Q: How can a nanobody grip a mostly helical surface where oily side chains lie among acidic ones? The target is an LprI family lysozyme inhibitor protein from Acinetobacter.

Target sequence: MIFNDILNCFLIEFKKFDKDLNFIYQKKMEKLSEKDRIKLKISQRNWIKKKENLCVANEEEYGRESHFEALACQTKMTEERILFLKNY

Starting nanobody: QVQLVESGGGLVQAGGSLRLSCAASGFTFSSRMMAWYRQAPGKEREWVAAILRDSSITRYADSVKGRFTISRDNAKNTVYLQMNSLKPEDTAVYYCNVLGDKRTSGLRDYWGQGTQVTVSA

Here is the predicted structure of the unmutated complex.
Amino acid sequence: MIFNDILNCFLIEFKKFDKDLNFIYQKKMEKLSEKDRIKLKISQRNWIKKKENLCVANEEEYGRESHFEALACQTKMTEERILFLKNY
Amino acid sequence: QVQLVESGGGLVQAGGSLRLSCAASGFTFSSRMMAWYRQAPGKEREWVAAILRDSSITRYADSVKGRFTISRDNAKNTVYLQMNSLKPEDTAVYYCNVLGDKRTSGLRDYWGQGTQVTVSA
Repeated sequence: MIFNDILNCFLIEFKKFDKDLNFIYQKKMEKLSEKDRIKLKISQRNWIKKKENLCVANEEEYGRESHFEALACQTKMTEERILFLKNY
Repeated sequence: QVQLVESGGGLVQAGGSLRLSCAASGFTFSSRMMAWYRQAPGKEREWVAAILRDSSITRYADSVKGRFTISRDNAKNTVYLQMNSLKPEDTAVYYCNVLGDKRTSGLRDYWGQGTQVTVSA
């Protein structure tokens, strides 16, 4: 099915960046002081909430294709977060 | 009335390049995500590339990644496909349409005539 193939392509791209984010986060946590680990953990939780609030599909108004936008939104935010963590 | 007019196809040798264009009318082009599809003889139509409403976000099928580039010009209601390093396996009729299934686009079974791309060895 063409729709599911396209959706899977978007999902695979997201999962690549999500995996990279988790790896970088773990590496930073290993090197930080206890105080700085607590700060980064809170920052990461707040960032996840922001991503979940911003990257929302709206099938009722924009149809099933809104899921492509939601996934692209999540992927972009995750890529930006990876860059942030690399410099943390 | 929705119209999708593909152009720019032709015969090219392997390793060559072509640029496809698709002129769209009859819907609010700038509000739709767009895609290229292709269909080789005896095969099902397959998705090739997608571009979201924000032109900075694109996605590609694995078979064309790194060789094809989708772009759009919302002022001209046009979507493009730059095809580089063409292979005989890229031989197909190429079509543009909205990204997604027919119901979500408001388009029911409508497709343009397509543009033939033939890549010789």

A: It has to cover the oily groups without burying charges unpaired. The site includes target I2, F3, I6, F10 and F68, along with E13, E61, E65 and E69. Numbering runs sequentially along each chain, not by an antibody scheme. All structures here are computed, as is every verdict on whether binding rises, falls or holds.

Q: What comes of changing the binder's R to H at position 53 and S to R at position 105?

A: This mutant is predicted to bind worse. In CDR2, R53 forms a salt bridge with target E69, which a shorter, mostly neutral histidine would struggle to keep. S105 in CDR3 has no lasting contact. The mutant has no reliable pose, so that explanation is an inference.

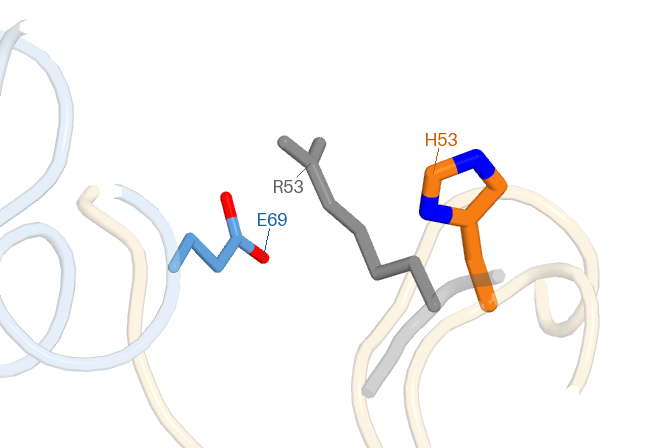
R to H at position 53 near target E69, with the old side chain gray, the new one orange and target residues blue. Each close-up shows one of several predicted models, with close polar atoms joined by dashes; some don't hold up in repeat predictions, and the text doesn't count them.

Q: And M to Y at position 33 with R to Y at position 53?

A: The pair is expected to reduce affinity. M33 in CDR1 lies against target E65 and E69. A rigid ring may crowd that spot, while tyrosine at 53 removes the charge facing E69. No clear binding arrangement emerges.

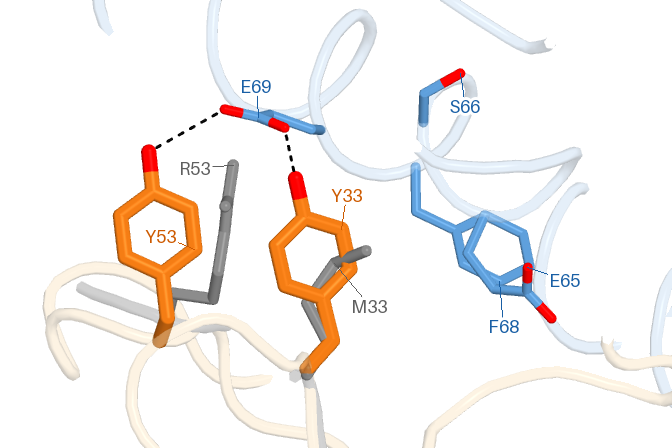
M to Y at position 33 and R to Y at position 53, with target E65, F68 and E69.

Q: What about L to S at position 52 and T to R at position 104?

A: Weaker binding is predicted, with the placement uncertain. L52 in CDR2 covers target F10 and E69, a surface that small, polar serine probably leaves exposed. T104 in CDR3 rests on target G63, where arginine's bulk could also matter.

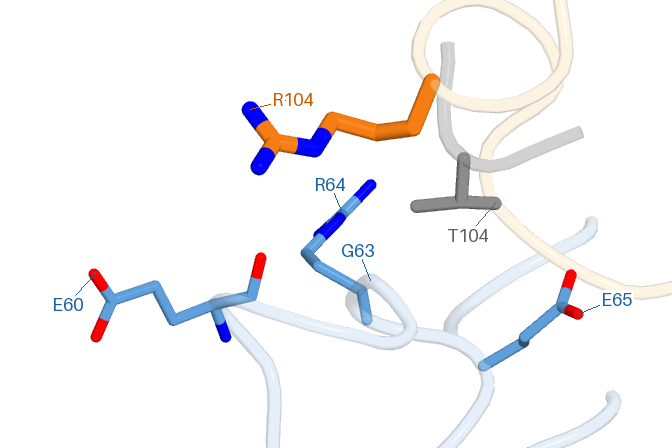
T to R at position 104, overlaid on the earlier pose, near target E60, G63, R64 and E65.

Q: How do S to K at position 31 and L to V at position 99 fare?

A: They are expected to enhance affinity, and this becomes the best design so far. S31 in CDR1 has no stable contact, whereas lysine bridges to target E61 and lies against Y62. In CDR3, V99 keeps leucine's contacts with target I6 and F68 and adds F3 and E65. The new charge pair is a plausible contributor, though neither replacement is tested alone.

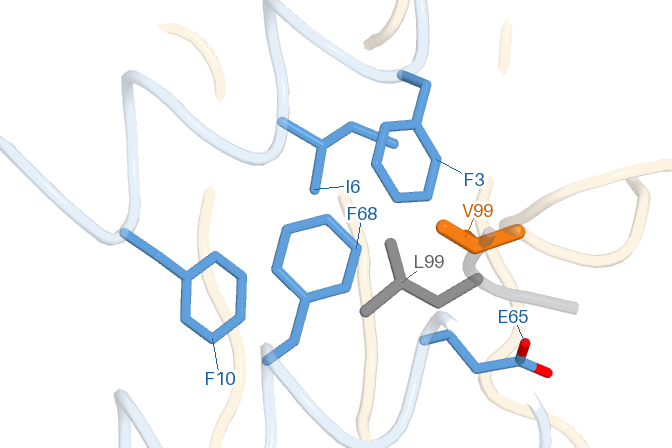
L to V at position 99 among target F3, I6, F10, E65 and F68.

Q: From there, what of K to S at position 31 and R to P at position 53?

A: The mutant is predicted to bind far worse and cannot be placed with confidence. It gives up the side chains that pair with target E61 and E69, both of which also touch target Y62. Proline may additionally strain CDR2.

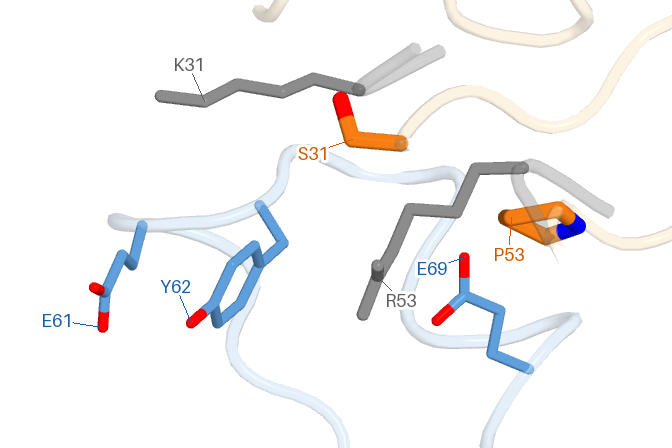
K to S at position 31 and R to P at position 53, with target E61, Y62 and E69.

Q: How about M to H at position 33 and D to E at position 101?

A: These are expected to hurt. H33 hydrogen-bonds to the backbone of target E65 but loses methionine's contact with target F10. In CDR3, E101 forms a salt bridge with target R64, which D101 only grazes. However, binder K31 loses target E61 and Y62, perhaps outweighing the new bonds.

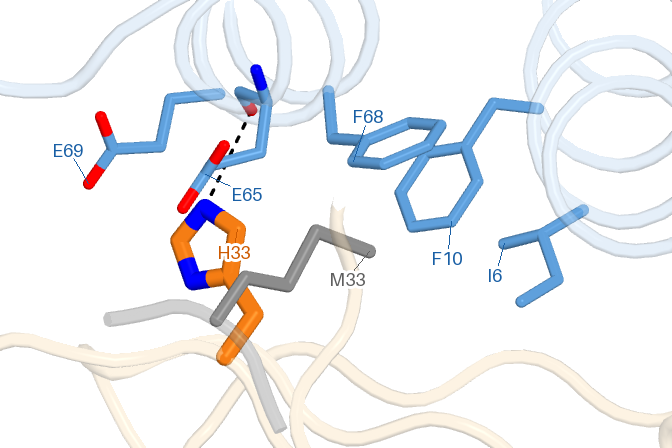
M to H at position 33 beside target F10, E65, F68 and E69.

Q: What follows from A to G at position 50 and L to I at position 52?

A: Affinity is expected to fall. In CDR2, glycine loses alanine's faint contact with target I6. L52 reaches target F10, F68 and E69, but I52 retains only E69. Isoleucine branches nearer the backbone, which may keep it from the aromatic rings.

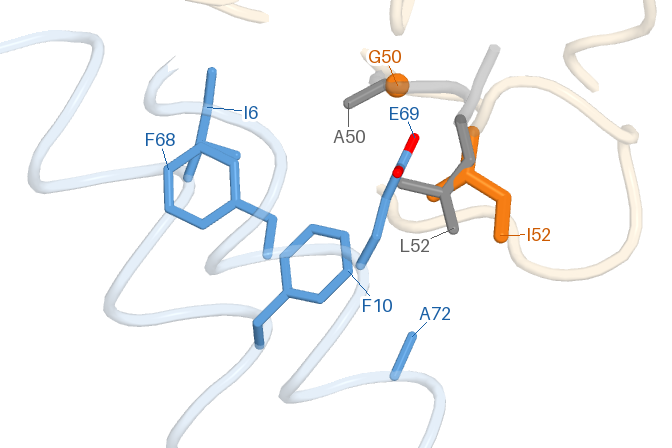
A to G at position 50 and L to I at position 52, with target I6, F10, F68 and E69.

Q: And M to Y at position 33 with R to Y at position 59?

A: Much weaker binding is predicted, with no dependable pose. M33 sits against target F10, E65 and F68, where tyrosine may again be too large. R59 in CDR2 lies along target C9, F10 and E13, so its replacement could contribute too.

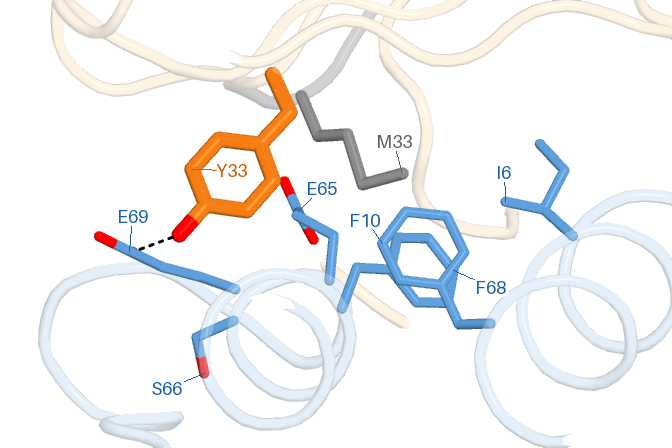
M to Y at position 33 amid target F10, E65, F68 and E69.

Q: What about M to A at position 33 and T to M at position 104?

A: This mutant is predicted to bind more tightly and becomes the best design so far. A33 gives up target F10 and F68 but stays against E65, with a backbone hydrogen bond to it. A small residue may let CDR1 settle closer. T104 merely brushes target G63 and R64, and M104 has no steady partner, so contacts do not explain its role.

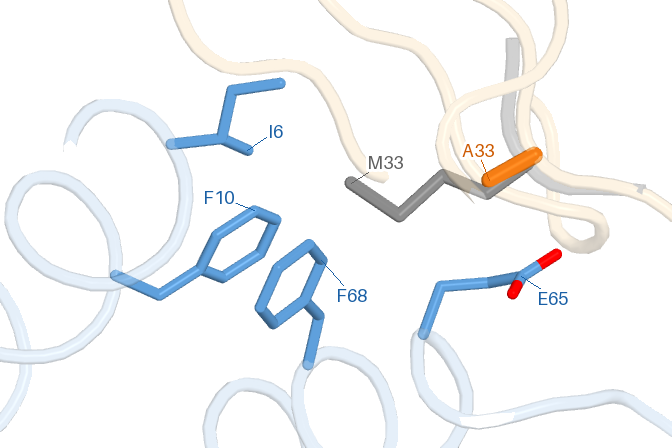
M to A at position 33 near target I6, F10, E65 and F68.

Q: What happens with D to E at position 101 and R to T at position 103?

A: The mutant is predicted to bind worse. D101 now has a salt bridge with target R64, and E101 loses it despite having the same charge, suggesting that length matters here. Position 103, also in CDR3, only skims the target with either side chain.

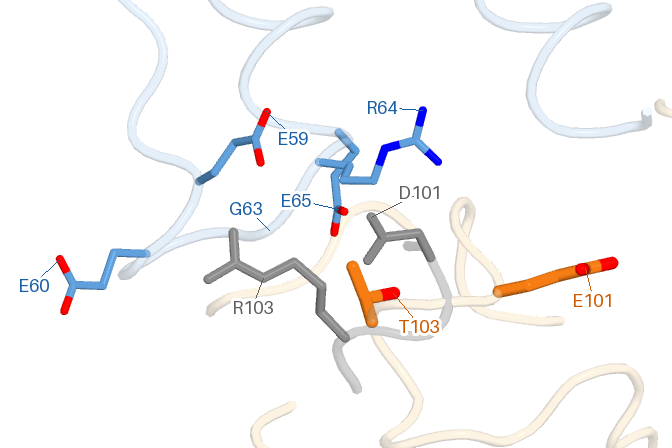
D to E at position 101 and R to T at position 103, near target G63, R64 and E65.

Q: And R to I at position 53 with D to K at position 101?

A: They are expected to reduce affinity sharply. I53 still touches target Y62 and makes a backbone hydrogen bond with E69, but the salt bridge is gone. K101 puts a positive charge beside target R64, probably turning attraction into repulsion.

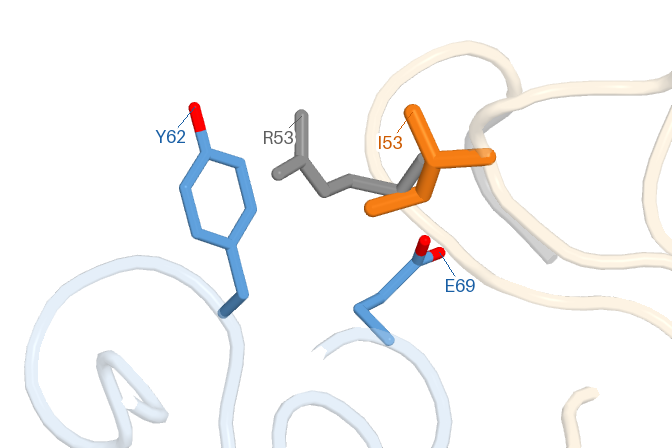
R to I at position 53 beside target Y62 and E69.

Q: How do A to R at position 33 and R to Y at position 103 compare?

A: Far weaker binding is predicted, and no convincing pose remains. Arginine might seem to suit target E65, but A33 is already close against that residue, so room is probably lacking. Tyrosine's effect at 103, where arginine hardly reaches target R64, cannot be separated.

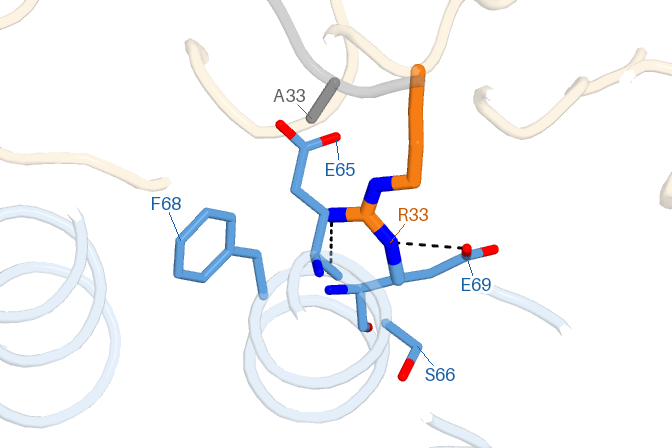
A to R at position 33 near target E65, S66, F68 and E69.

Q: What of R to N at position 53 and R to F at position 59?

A: These are expected to hurt badly. Neutral asparagine cannot reproduce the salt bridge with target E69. R59 rests on target C9 and F10, but without a trustworthy pose it is unclear whether phenylalanine could do likewise.

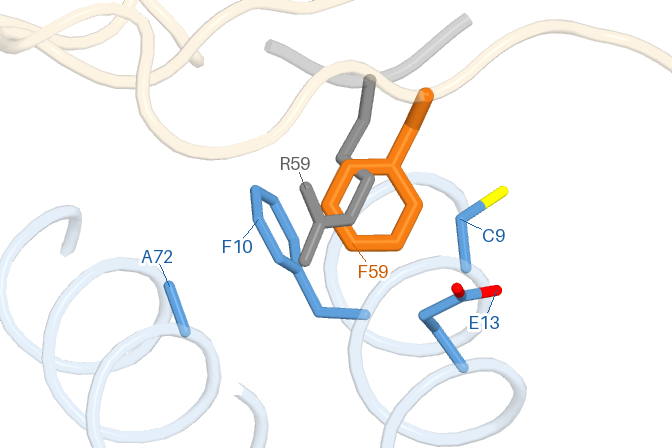
R to F at position 59 beside target C9, F10, E13 and A72.

Q: And R to L at position 32 with L to F at position 52?

A: The mutant is predicted to bind much more weakly, with its position unresolved. Leucine removes the salt bridge between R32 in CDR1 and target E65. Phenylalanine may also overfill the space L52 occupies against target F10, F68 and E69.

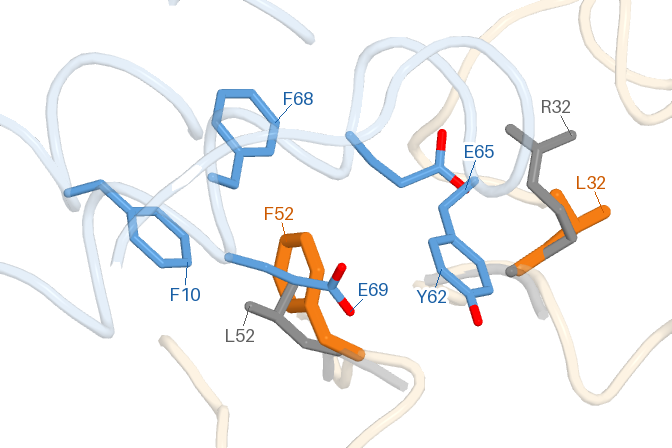
R to L at position 32 and L to F at position 52, with target F10, E65, F68 and E69.

Q: What about L to I at position 52 and R to Y at position 103?

A: A large drop in affinity is expected, again without a reliable pose. Isoleucine may miss the rings of target F10 and F68, as it does earlier. Tyrosine at 103 appears in two much weaker mutants, though never alone, and arginine's faint contact with target R64 does not explain why.

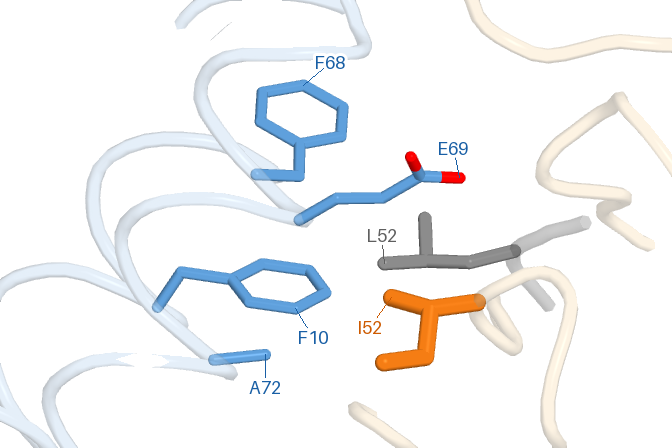
L to I at position 52 near target F10, F68, E69 and A72.

Q: How do I to V at position 57 and V to L at position 99 fare?

A: Together they are expected to help, giving a new best design so far. In CDR2, I57 touches target F10 and A72, while V57 only grazes A72. The restored L99 trades target F3 and E65 for F10, keeping I6 and F68. Binder M104 now reaches target F3, and binder R53 gains packing and a backbone hydrogen bond with target E69. The benefit may lie in this overall repacking.

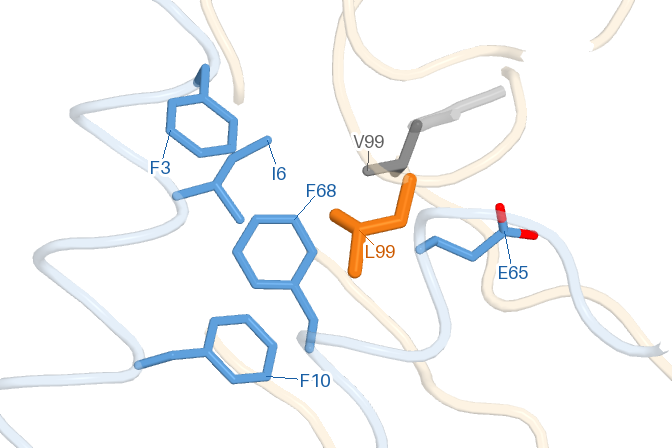
V to L at position 99 among target F3, I6, F10, E65 and F68.

Q: What comes of A to F at position 50 and D to S at position 101?

A: Binding is predicted to be far worse. Where alanine scarcely touches target F10, F50 contacts I6, F10 and F68, but the nanobody shifts and its L52 loses F10. The ring may act as a wedge. D101, by now against target I2 and F3, gives way to a serine that only brushes G63.

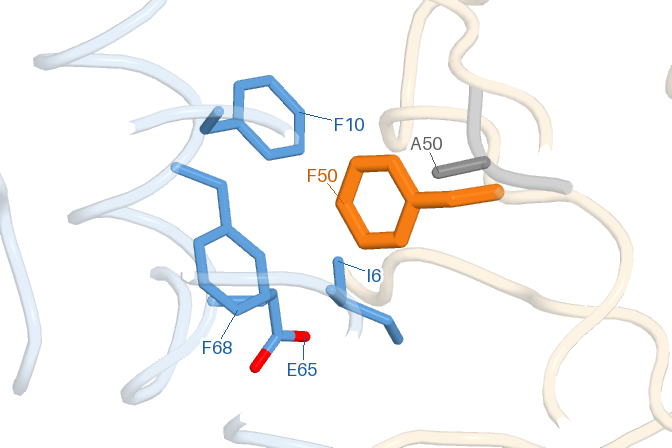
A to F at position 50 amid target I6, F10, E65 and F68.

Q: And K to R at position 31 with R to Y at position 59?

A: Predicted binding is about unchanged, so the best design so far stays. R31 keeps lysine's salt bridge with target E61 and contact with Y62. Y59 covers target C9, F10 and E13 as arginine does, adding A72. This tolerance suggests that tyrosine at 33 is the greater burden in the earlier mutant with Y59.

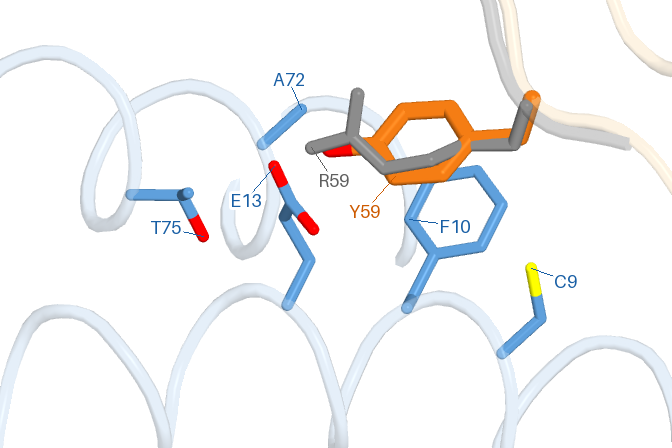
R to Y at position 59 beside target C9, F10, E13, A72 and T75.

Q: Which design is best overall?

A: The one carrying S to K at position 31, M to A at position 33, I to V at position 57 and T to M at position 104. It is predicted to bind far better than the start, with moderate confidence in the interface.

Its sequence: QVQLVESGGGLVQAGGSLRLSCAASGFTFSKRAMAWYRQAPGKEREWVAAILRDSSVTRYADSVKGRFTISRDNAKNTVYLQMNSLKPEDTAVYYCNVLGDKRMSGLRDYWGQGTQVTVSA

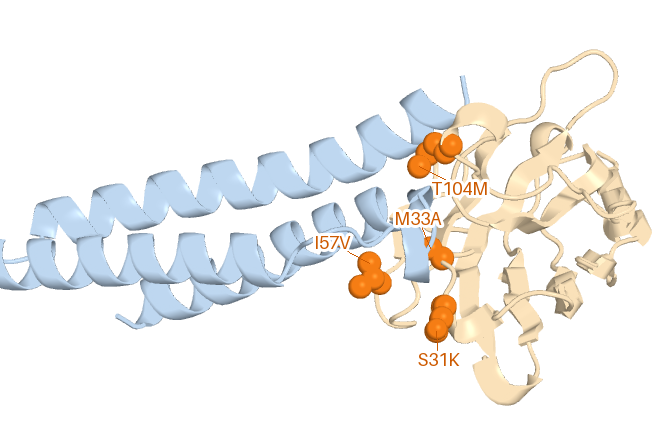
The final complex, with the target pale blue, the binder pale orange and side chains that differ from the start as orange spheres.

Q: What does this target want from a binder?

A: The predictions favor positive side chains facing its glutamates: lysine or arginine at binder 31 for target E61, and arginines at 32 and 53 for target E65 and E69. They also favor well-fitted cover for its oily residues. Binder L52 and L99 meet target F10, with L99 also on I6 and F68, while binder M104 reaches target F3, R64 and F68. Framework Y37 and R45 touch target I2, and framework W47 covers target D5, I6 and C9.

Alanine suits binder positions 33 and 50, aspartate suits 101, and 59 accepts arginine or tyrosine. Because replacements come in pairs, individual preferences remain inferences. The predictions argue against bulky residues at 33 or 50, replacing L52, removing the charge at 53, and placing a positive charge at 101 beside target R64.